A lysine on one strand of the target was the most distinctive residue of this site, sitting among aromatic rings from the antibody's heavy chain and glutamates from its light chain. The target was a translation initiation factor 3 C-terminal domain-containing protein from Pentapetalae, possibly just one domain of it, and the binder was an Fv. All structures and binding effects were computed rather than measured.

Target sequence: MDLKELKMGYNIDVHDYSVRLKAAQKFLKDGDKVKVIVNLKGRENEFRAKAVELLKQFQIDVGELATLEGKNFKDRNMFIVLVPNKILLQKAQDQPKEND

Starting binder: VH: EVQLVESGGGLMRPGGSLKLSCAASGFTLSRYWMSWVRQTPEKRLEWVAYISLGDDDTYYADTEKGRFTISRDNAKNTLYLQLSSLKIEDTAMYYCVRLTTVVKPIYYWGQGTSVTVSS VL: DIKMTQSPSSMYASLGERVTFTCKASQDIVSWVSWFQQRPGKSPKTLIYRASNLADGVPSRFSGSGSGQDYSLTISSLEYEDMGVYFCLQDVLEPETFGGGTKLELK

Here is the predicted structure of the unmutated complex.
Amino acid sequence: MDLKELKMGYNIDVHDYSVRLKAAQKFLKDGDKVKVIVNLKGRENEFRAKAVELLKQFQIDVGELATLEGKNFKDRNMFIVLVPNKILLQKAQDQPKEND
Amino acid sequence: EVQLVESGGGLMRPGGSLKLSCAASGFTLSRYWMSWVRQTPEKRLEWVAYISLGDDDTYYADTEKGRFTISRDNAKNTLYLQLSSLKIEDTAMYYCVRLTTVVKPIYYWGQGTSVTVSS
Amino acid sequence: DIKMTQSPSSMYASLGERVTFTCKASQDIVSWVSWFQQRPGKSPKTLIYRASNLADGVPSRFSGSGSGQDYSLTISSLEYEDMGVYFCLQDVLEPETFGGGTKLELK
């Protein structure tokens, strides 16, 4: 399980957003964690709520492929960390549980 | 069906300690962000703490200033809140909450457990 | 911190009346608002999420609207079971914050 990083601006256009969403979906299906980052600079700091909305929408659009592992909305380097849905990952791996 | 049942509340003196429990059923607690929210006697709702899935990342309201600890036992499907250095202003009904899902950000609330702090 | 202001703090209404609750945020919260109902002696229950989406099992007489800093919850025709306190919550910036609540009582 690797950590993949995807970066975007708070005002990202539809096409660039779609490219990143498709990449995240692929990484999650491969069993990787995805860190989605919005970095606010200078005058962009006043758009913090829009950046959070974008990160929350990204999580919604990824849907059942992932669950939220972590977030940071307080710093200029704002992010979410998405992990593959454990139920889907467990079913796909079909591994026996450890017993004593 | 999702159910959250809190217990462990009571009457305490200032400076005391108390551990609240929240037994979860109808879902696997470790797959969700969980939280404690309290309601004061004035009926105001306040976030107290939340805990992430997996790595037990914890987040606390500034008003606690390190006096409370959120934790869980996944084998028992149970969430905990350790209250320490209790103050009169900690008097509240404490609710266990399952946080929003990816598709529908719906909060599931427990029935609450009462904590009263008085001299 | 984002302050959520609910007004009035209490109101009286008759069965069948249209009732509107308001919630004002101290800054733009981009429609990340939830509304909760707390009936007497009960825990809170989610009515609306993301400003206007009705939660499962909530009667259609409830609706939400608003944008920016200003949000509303409306009951189109008040029923007896609607008595209680109504809270809003912003969930866009930490710390997530609740409004002070509006108590609804029957005339």
């Amino acid at each position: 399980m690797d950590l993949k990083e995807l970066k975007m601006g708070y005002n990202i256009d539809v096409h660039d957003y779609s490219v990143r969403l498709k990449a995240a979906q692929k990484f999650l299906k491969d069993g990787d964690k995805v860190k989605v980052i919005v970095n606010l600079k200078g005058r962009e700091n006043e758009f913090r709520a829009k950046a959070v909305e974008l990160l929350k929408q990204f999580q919604i659009d990824v849907g059942e492929l992932a669950t939220l592992e972590g977030k940071n909305f307080k710093d200029r380097n704002m992010f979410i960390v998405l992990v593959p849905n454990k139920i889907l990952l467990q079913k796909a791996q079909d591994q026996p549980k450890e017993n004593d | 069906e999702v159910q959250l049942v809190e217990s462990g509340g009571g009457l305490m003196r200032p400076g005391g300690s108390l551990k609240l429990s929240c037994a979860a059923s109808g879902f696997t607690l470790s797959r969700y962000w969980m939280s404690w929210v309290r309601q004061t006697p004035e009926k105001r709702l306040e976030w107290v703490a939340y805990i992430s899935l997996g790595d037990d990342d914890t987040y606390y309201a500034d008003t606690e200033k390190g006096r409370f600890t959120i934790s869980r036992d996944n084998a028992k499907n149970t969430l905990y809140l350790q209250l320490s250095s209790l103050k009169i202003e900690d008097t509240a009904m404490y609710y266990c909450v399952r946080l929003t899902t990816v598709v529908k950000p719906i909060y599931y609330w427990g029935q609450g457990t009462s904590v009263t702090v008085s001299s | 911190d984002i302050k959520m202001t609910q007004s009035p703090s209490s109101m009286y209404a008759s069965l069948g009346e249209r009732v509107t609750f308001t919630c004002k945020a101290s800054q733009d919260i981009v429609s990340w608002v939830s509304w909760f109902q707390q009936r007497p002696g009960k825990s809170p229950k989610t009515l609306i999420y993301r400003a206007s989406n009705l939660a499962d099992g909530v009667p259609s007489r409830f609706s939400g609207s608003g944008s920016g800093q200003d949000y509303s919850l409306t009951i189109s025709s008040l029923e007896y079971e609607d008595m209680g306190v109504y809270f809003c919550l912003q969930d866009v910036l930490e710390p997530e914050t609740f409004g002070g609540g509006t108590k609804l009582e029957l005339k």

Binder residues carry H: or L: for the heavy or light chain, and target residues have no prefix. Numbering is sequential along each chain and follows no antibody scheme.

At the start, H:Trp33 lay along the strand from Leu68 to that lysine, Lys71, which also touched H:Tyr50 and formed salt bridges with L:Glu94 and L:Glu96. The light-chain loops covered a helix from Arg48 to Ile60. Each trial was built on the best design so far, called the reference.

## Trial 1: L:Leu93

With L:L93W, predicted binding dropped. The leucine in CDR-L3 had rested against Arg48 and Ala49, whereas the tryptophan variant could not be placed reliably. The indole may have been too bulky there.

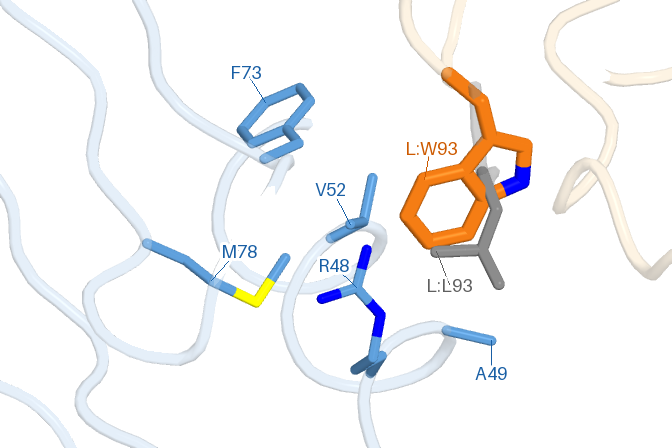
L:L93W near Arg48, Ala49 and Val52, with the old side chain gray, the new one orange and target residues blue. Each close-up shows one of several predicted models, with close polar atoms joined by dashes; a bond that most other predictions lack is treated as absent in the text.

## Trial 2: H:Tyr50 and L:Leu93

When given H:Y50I and L:L93G, the binder was expected to bind less strongly. These mutations removed the ring beside Lys71 and the side chain covering Arg48 and Ala49. Either loss could have mattered, but no dependable model emerged.

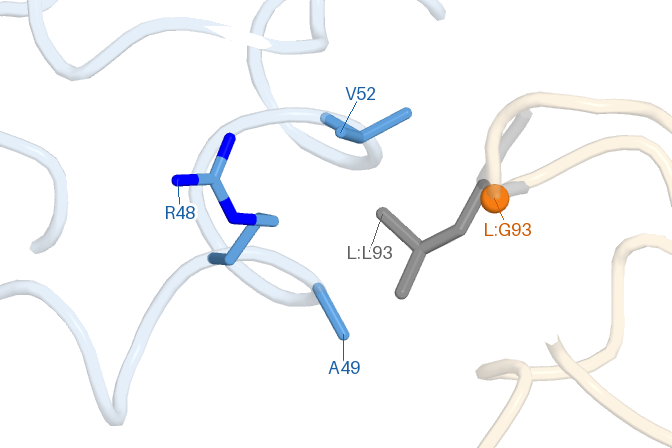
L:L93G beside Arg48, Ala49 and Val52.

## Trial 3: H:Asp57 and L:Val30

Once H:D57N and L:V30Y were introduced, the modelled interaction strengthened, and both were kept. L:Tyr30 retained the valine's contacts with Ala49 and Glu53 and also reached Lys50, although L:Trp32 lost touch with Glu53. H:Asp57 had grazed Glu69, while the asparagine made no lasting contact. Broader coverage of the helix or less repulsion between acids could explain the gain.

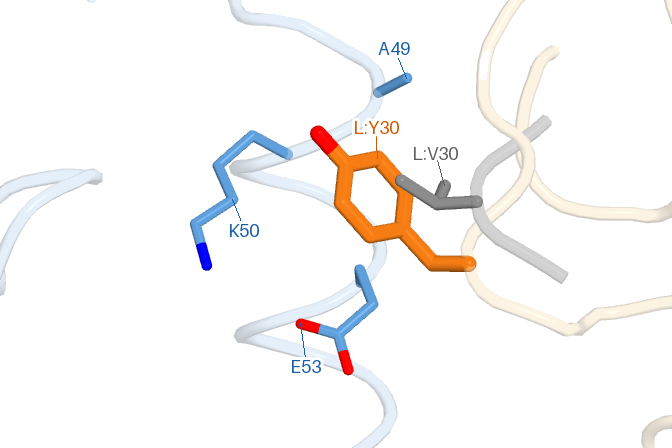
L:V30Y with Ala49, Lys50 and Glu53.

## Trial 4: H:Arg31 and H:Thr100

Computed binding after H:R31N and H:T100G was better than that of the reference, so both were carried forward. H:Arg31 had only brushed Ile87, and neither the old threonine nor the new residues engaged the target consistently. The contacts did not explain this result.

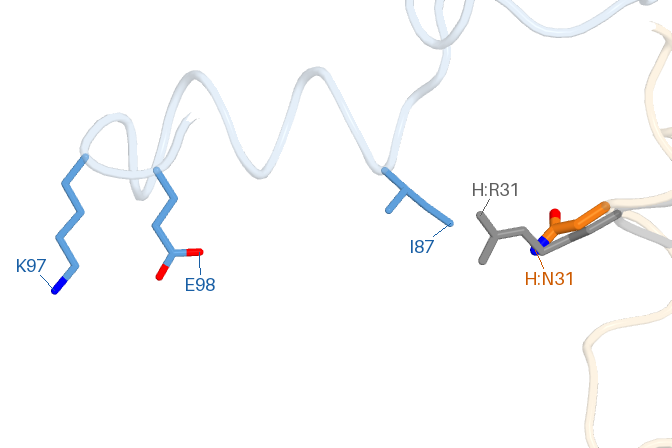
H:R31N with Ile87, Lys97 and Glu98.

## Trial 5: H:Tyr50 and H:Leu53

H:Y50R with H:L53F was a large predicted regression from the reference. In CDR-H2, the tyrosine had lightly touched Lys71 and the leucine had leaned on Leu68. The variant's placement was uncertain, leaving repulsion from Lys71 and crowding by the phenyl ring as guesses.

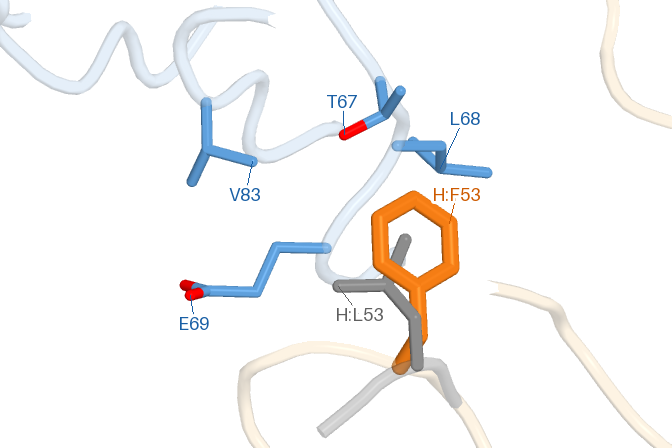
H:L53F laid onto the earlier design's pose, with Thr67, Leu68 and Glu69.

## Trial 6: H:Lys104

With H:K104E, predicted binding fell sharply. This CDR-H3 lysine had no stable target contact, yet the glutamate variant gave no trustworthy complex. The charge reversal may have acted on loop shape or through longer-range electrostatics.

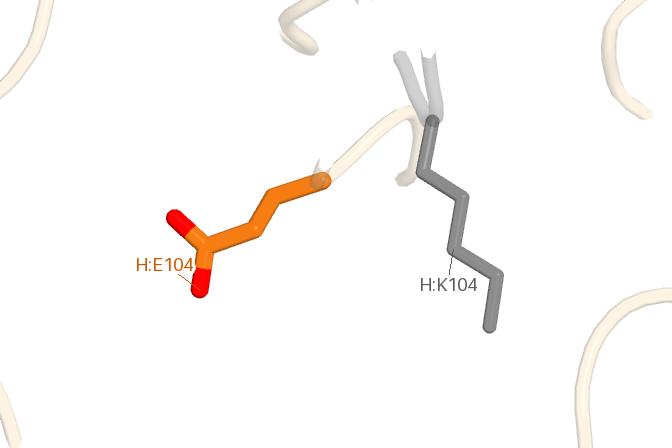
H:K104E laid onto the earlier design's pose, with no target residue close enough to draw.

## Trial 7: H:Ser52 and L:Val92

Carrying H:S52G and L:V92I, the binder was expected to bind more strongly, and it became the reference. In the preceding model L:Val92 had rested on Val52 alone, but isoleucine, one carbon larger, also reached Ala49, Glu53 and Lys56. H:Gly52 skimmed Glu69 as the serine had, while neighbouring H:Leu53 gained a main-chain hydrogen bond to the Glu69 backbone. Fuller packing on the helix and a more pliable CDR-H2 may both have contributed.

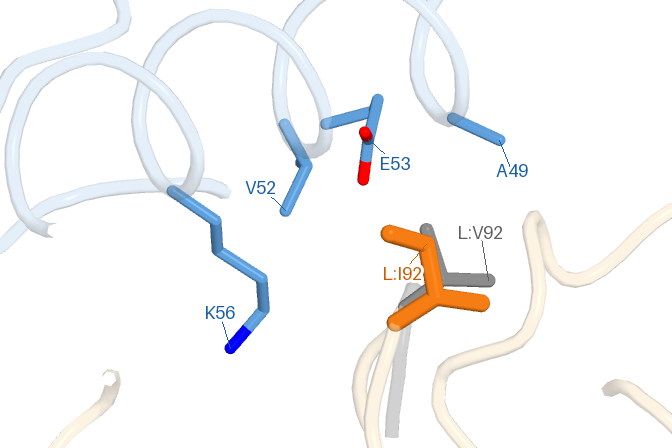
L:V92I among Ala49, Val52, Glu53 and Lys56.

## Trial 8: H:Val102 and L:Tyr30

Once H:V102T and L:Y30E were introduced, the modelled interaction weakened greatly. The threonine kept the valine's contacts with Lys56, Gln59 and Ile60 and added a hydrogen bond to Gln59. L:Glu30 stayed against Ala49 and Glu53 and formed a salt bridge with Lys50. Elsewhere, H:Asn57 gained a hydrogen bond to the Glu69 backbone, and L:Glu94 lost its bridge to Lys71. Polar groups must shed water to enter an interface, and the new bonds perhaps failed to repay that cost.

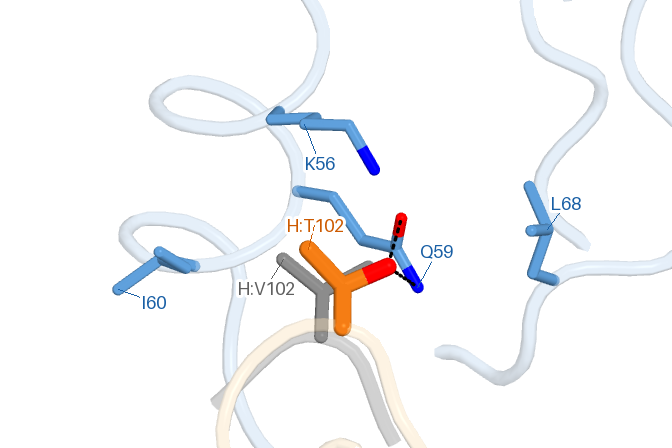
H:V102T with Lys56, Gln59, Ile60 and Leu68.

## Trial 9: H:Tyr107

Computed binding after H:Y107R surpassed that of the reference, and the mutation was retained. Neither residue held a steady contact with the target, and L:Glu96 lost its salt bridge to Lys71, so the contacts offered no explanation. An indirect effect of positive charge in CDR-H3 was one possibility.

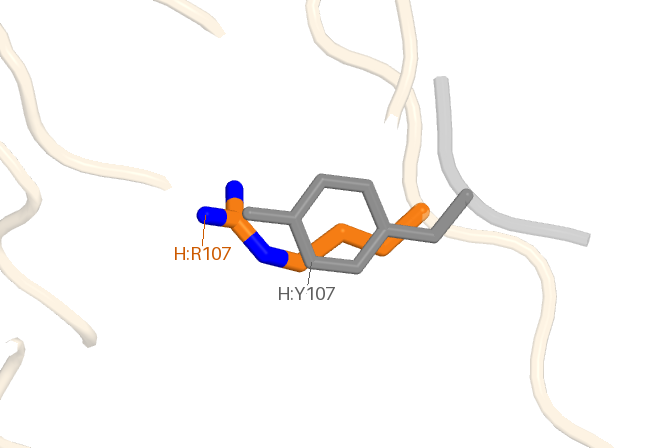
H:Y107R, with no target residue near enough to show.

## Trial 10: H:Tyr50 and H:Lys104

The pair H:Y50D and H:K104E was a predicted step back from the reference. The tyrosine had lain against Lys71 and hydrogen-bonded to it, whereas the aspartate made no stable contact despite its complementary charge. H:Glu104, like the lysine, stayed off the target. H:Leu53 lost its hold on Leu68 and Glu69, although H:Asn57 bonded to the Glu69 backbone and L:Glu96 regained Lys71. Since H:K104E had already hurt alone, the aspartate's share was unclear.

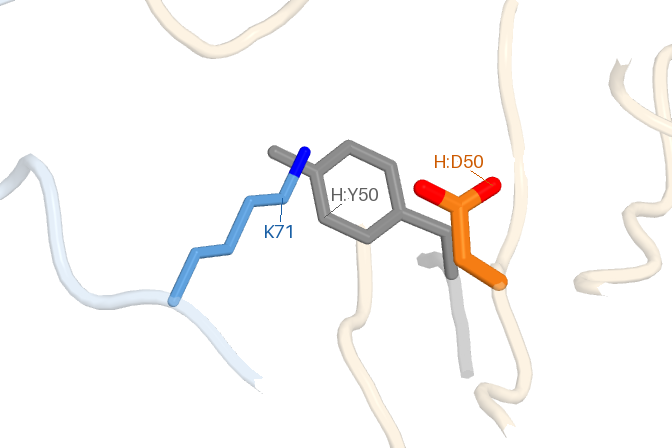
H:Y50D with Lys71.

## Trial 11: L:Tyr30

With L:Y30F, predicted binding stayed about level, and the reference kept its tyrosine. Phenylalanine covered Ala49, Lys50 and Glu53 just as tyrosine had, suggesting that the ring did the work and the hydroxyl added little.

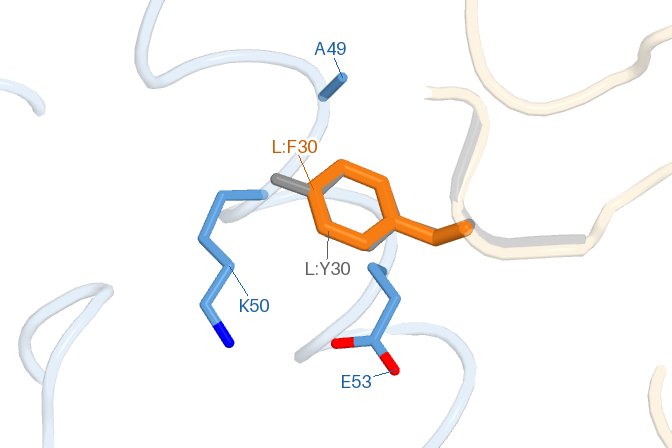
L:Y30F against Ala49, Lys50 and Glu53.

## Trial 12: H:Val102 and L:Tyr30

When given H:V102R and L:Y30R, the binder was expected to bind far less strongly. Both original residues had lain on the helix, and the variant could not be positioned with confidence. The arginines may have disrupted that packing or been repelled by Lys56 and Lys50.

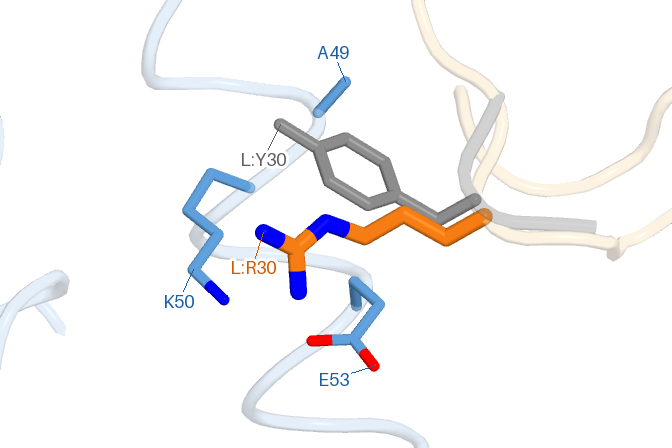
L:Y30R laid onto the earlier design's pose, with Ala49, Lys50 and Glu53.

## Trial 13: L:Trp32 and L:Arg50

Once L:W32Y and L:R50L were introduced, the modelled interaction became much weaker. The tryptophan had covered Lys56 and Ile60, while the arginine only just reached Ile60. Losing the broad indole seemed the likelier cause, but the mutations were not separated and no reliable structure resulted.

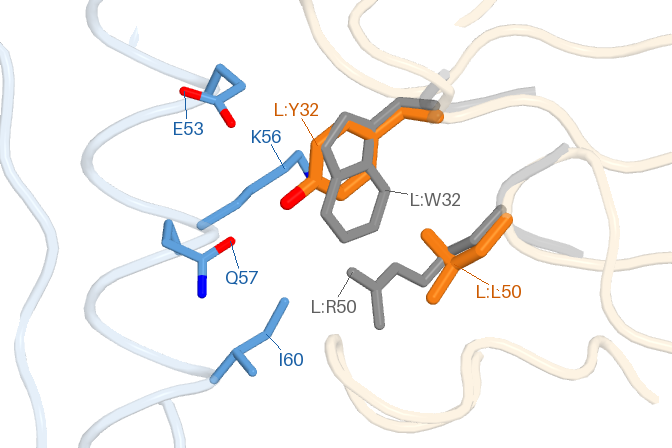
L:W32Y and L:R50L laid onto the earlier design's pose, with Glu53, Lys56, Gln57 and Ile60.

## Trial 14: H:Lys104

Computed binding after H:K104E, now tried alone on the updated reference, was worse than without it. Neither side chain engaged the target steadily. H:Leu53 lost its backbone bond to Glu69 while L:Glu94 picked up Lys74, hinting at an indirect shift in how the Fv sat.

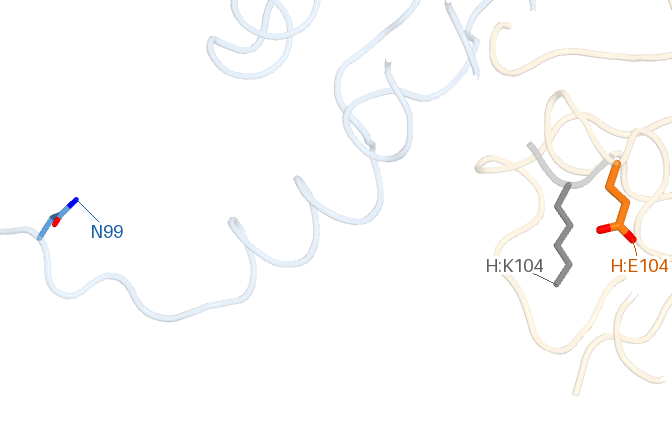
H:K104E with the target's Asn99.

## Trial 15: H:Trp33 and H:Gly52

H:W33L with the reversion H:G52S was a predicted regression. The tryptophan had spanned Leu68 to Lys71 and hydrogen-bonded to the Leu68 backbone. Leucine, smaller and without a side-chain donor, merely grazed Lys71, and the serine lacked the glycine's faint contact with Glu69. H:Leu53 also let go of Glu69, and H:Tyr59 shifted its packing from Lys71 to Lys74. The looser grip on the strand probably explained the result, though either mutation could have contributed.

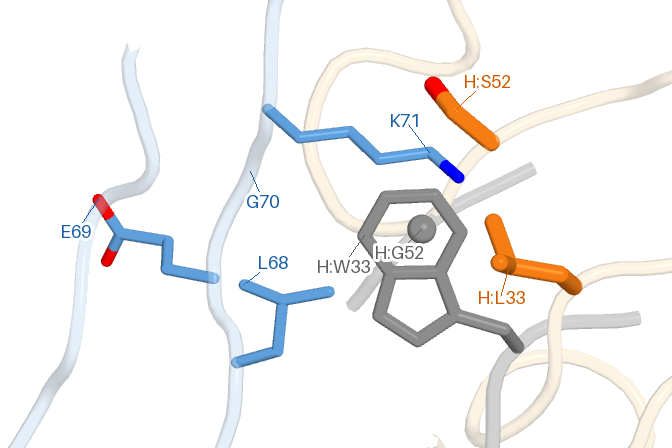
H:W33L and H:G52S along Leu68, Glu69, Gly70 and Lys71.

## Trial 16: L:Tyr30 and L:Ile92

With L:Y30N and L:I92Y, predicted binding dropped steeply. The asparagine traded the ring's packing for a hydrogen bond to Glu53, and L:Tyr92 only skimmed the patch where isoleucine had nestled. H:Tyr50 lost Lys71, and H:Asp62 lost a salt bridge to Lys74, suggesting that a poor fit on the helix had spread to the heavy chain.

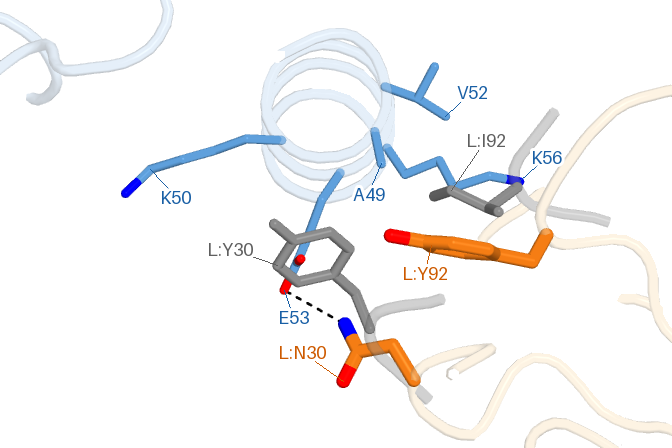
L:I92Y and L:Y30N with Ala49, Lys50, Val52, Glu53 and Lys56.

## Trial 17: H:Val102 and H:Val103

Carrying H:V102Y and H:V103F, the binder was expected to bind less strongly. H:Tyr102 kept Lys56 and Gln59 but exchanged Ile60 for Leu68, while H:Phe103 kept Ile60 and extended to Gly63 and Glu64. The rings reached farther, but the compact valines may have fitted around Ile60 better.

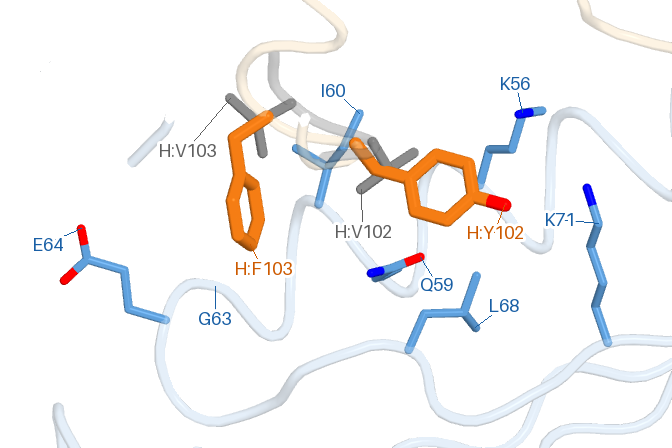
H:V102Y and H:V103F with Lys56, Gln59, Ile60, Gly63, Glu64 and Leu68.

## The resulting design

The best design came from trial 9 and combined H:R31N, H:S52G, H:D57N, H:T100G, H:Y107R, L:V30Y and L:V92I. Its predicted binding was far better than at the start, and its interface was modelled with confidence.

Final binder: VH: EVQLVESGGGLMRPGGSLKLSCAASGFTLSNYWMSWVRQTPEKRLEWVAYIGLGDDNTYYADTEKGRFTISRDNAKNTLYLQLSSLKIEDTAMYYCVRLGTVVKPIRYWGQGTSVTVSS VL: DIKMTQSPSSMYASLGERVTFTCKASQDIYSWVSWFQQRPGKSPKTLIYRASNLADGVPSRFSGSGSGQDYSLTISSLEYEDMGVYFCLQDILEPETFGGGTKLELK

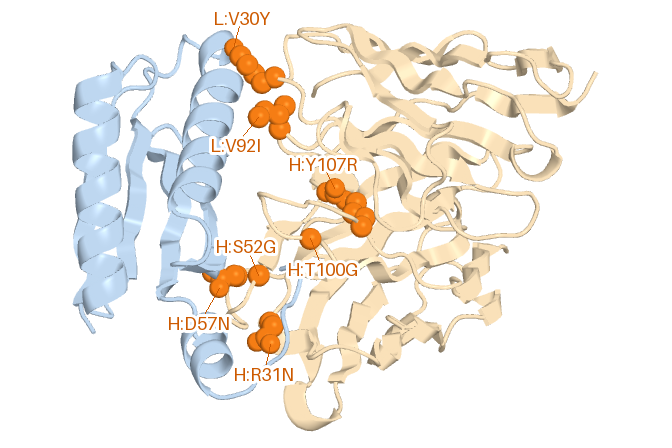
The whole final complex, with the target pale blue, the binder pale orange and side chains that differ from the start as orange spheres.

## What this target wanted

On the helix, the predictions favored nonpolar packing of the appropriate size: tyrosine or phenylalanine at L:30 over Ala49, Lys50 and Glu53, isoleucine at L:92 against Val52, and leucine at L:93. Around Lys56 and Ile60, the best model retained L:Trp32, valines at H:102 and H:103, and a hydrogen bond from the L:Asp91 backbone to Lys56.

On the strand, they favored H:Trp33 and H:Leu53 bonding to the target's backbone, with glycine at H:52 and tyrosines at H:50 and H:59 against Lys71. Nearby, H:Asp62 paired with Lys74. Many of these preferences rested on paired mutations or on contacts alone, so the individual contributions remained uncertain.

The predictions argued against trading helix packing for polar or charged groups, even where new bonds formed, and against putting large rings in place of the branched aliphatic side chains at L:92, L:93, H:102 and H:103. They also favored lysine over glutamate at H:104 and arginine over tyrosine at H:107, although neither position made a steady contact with the target.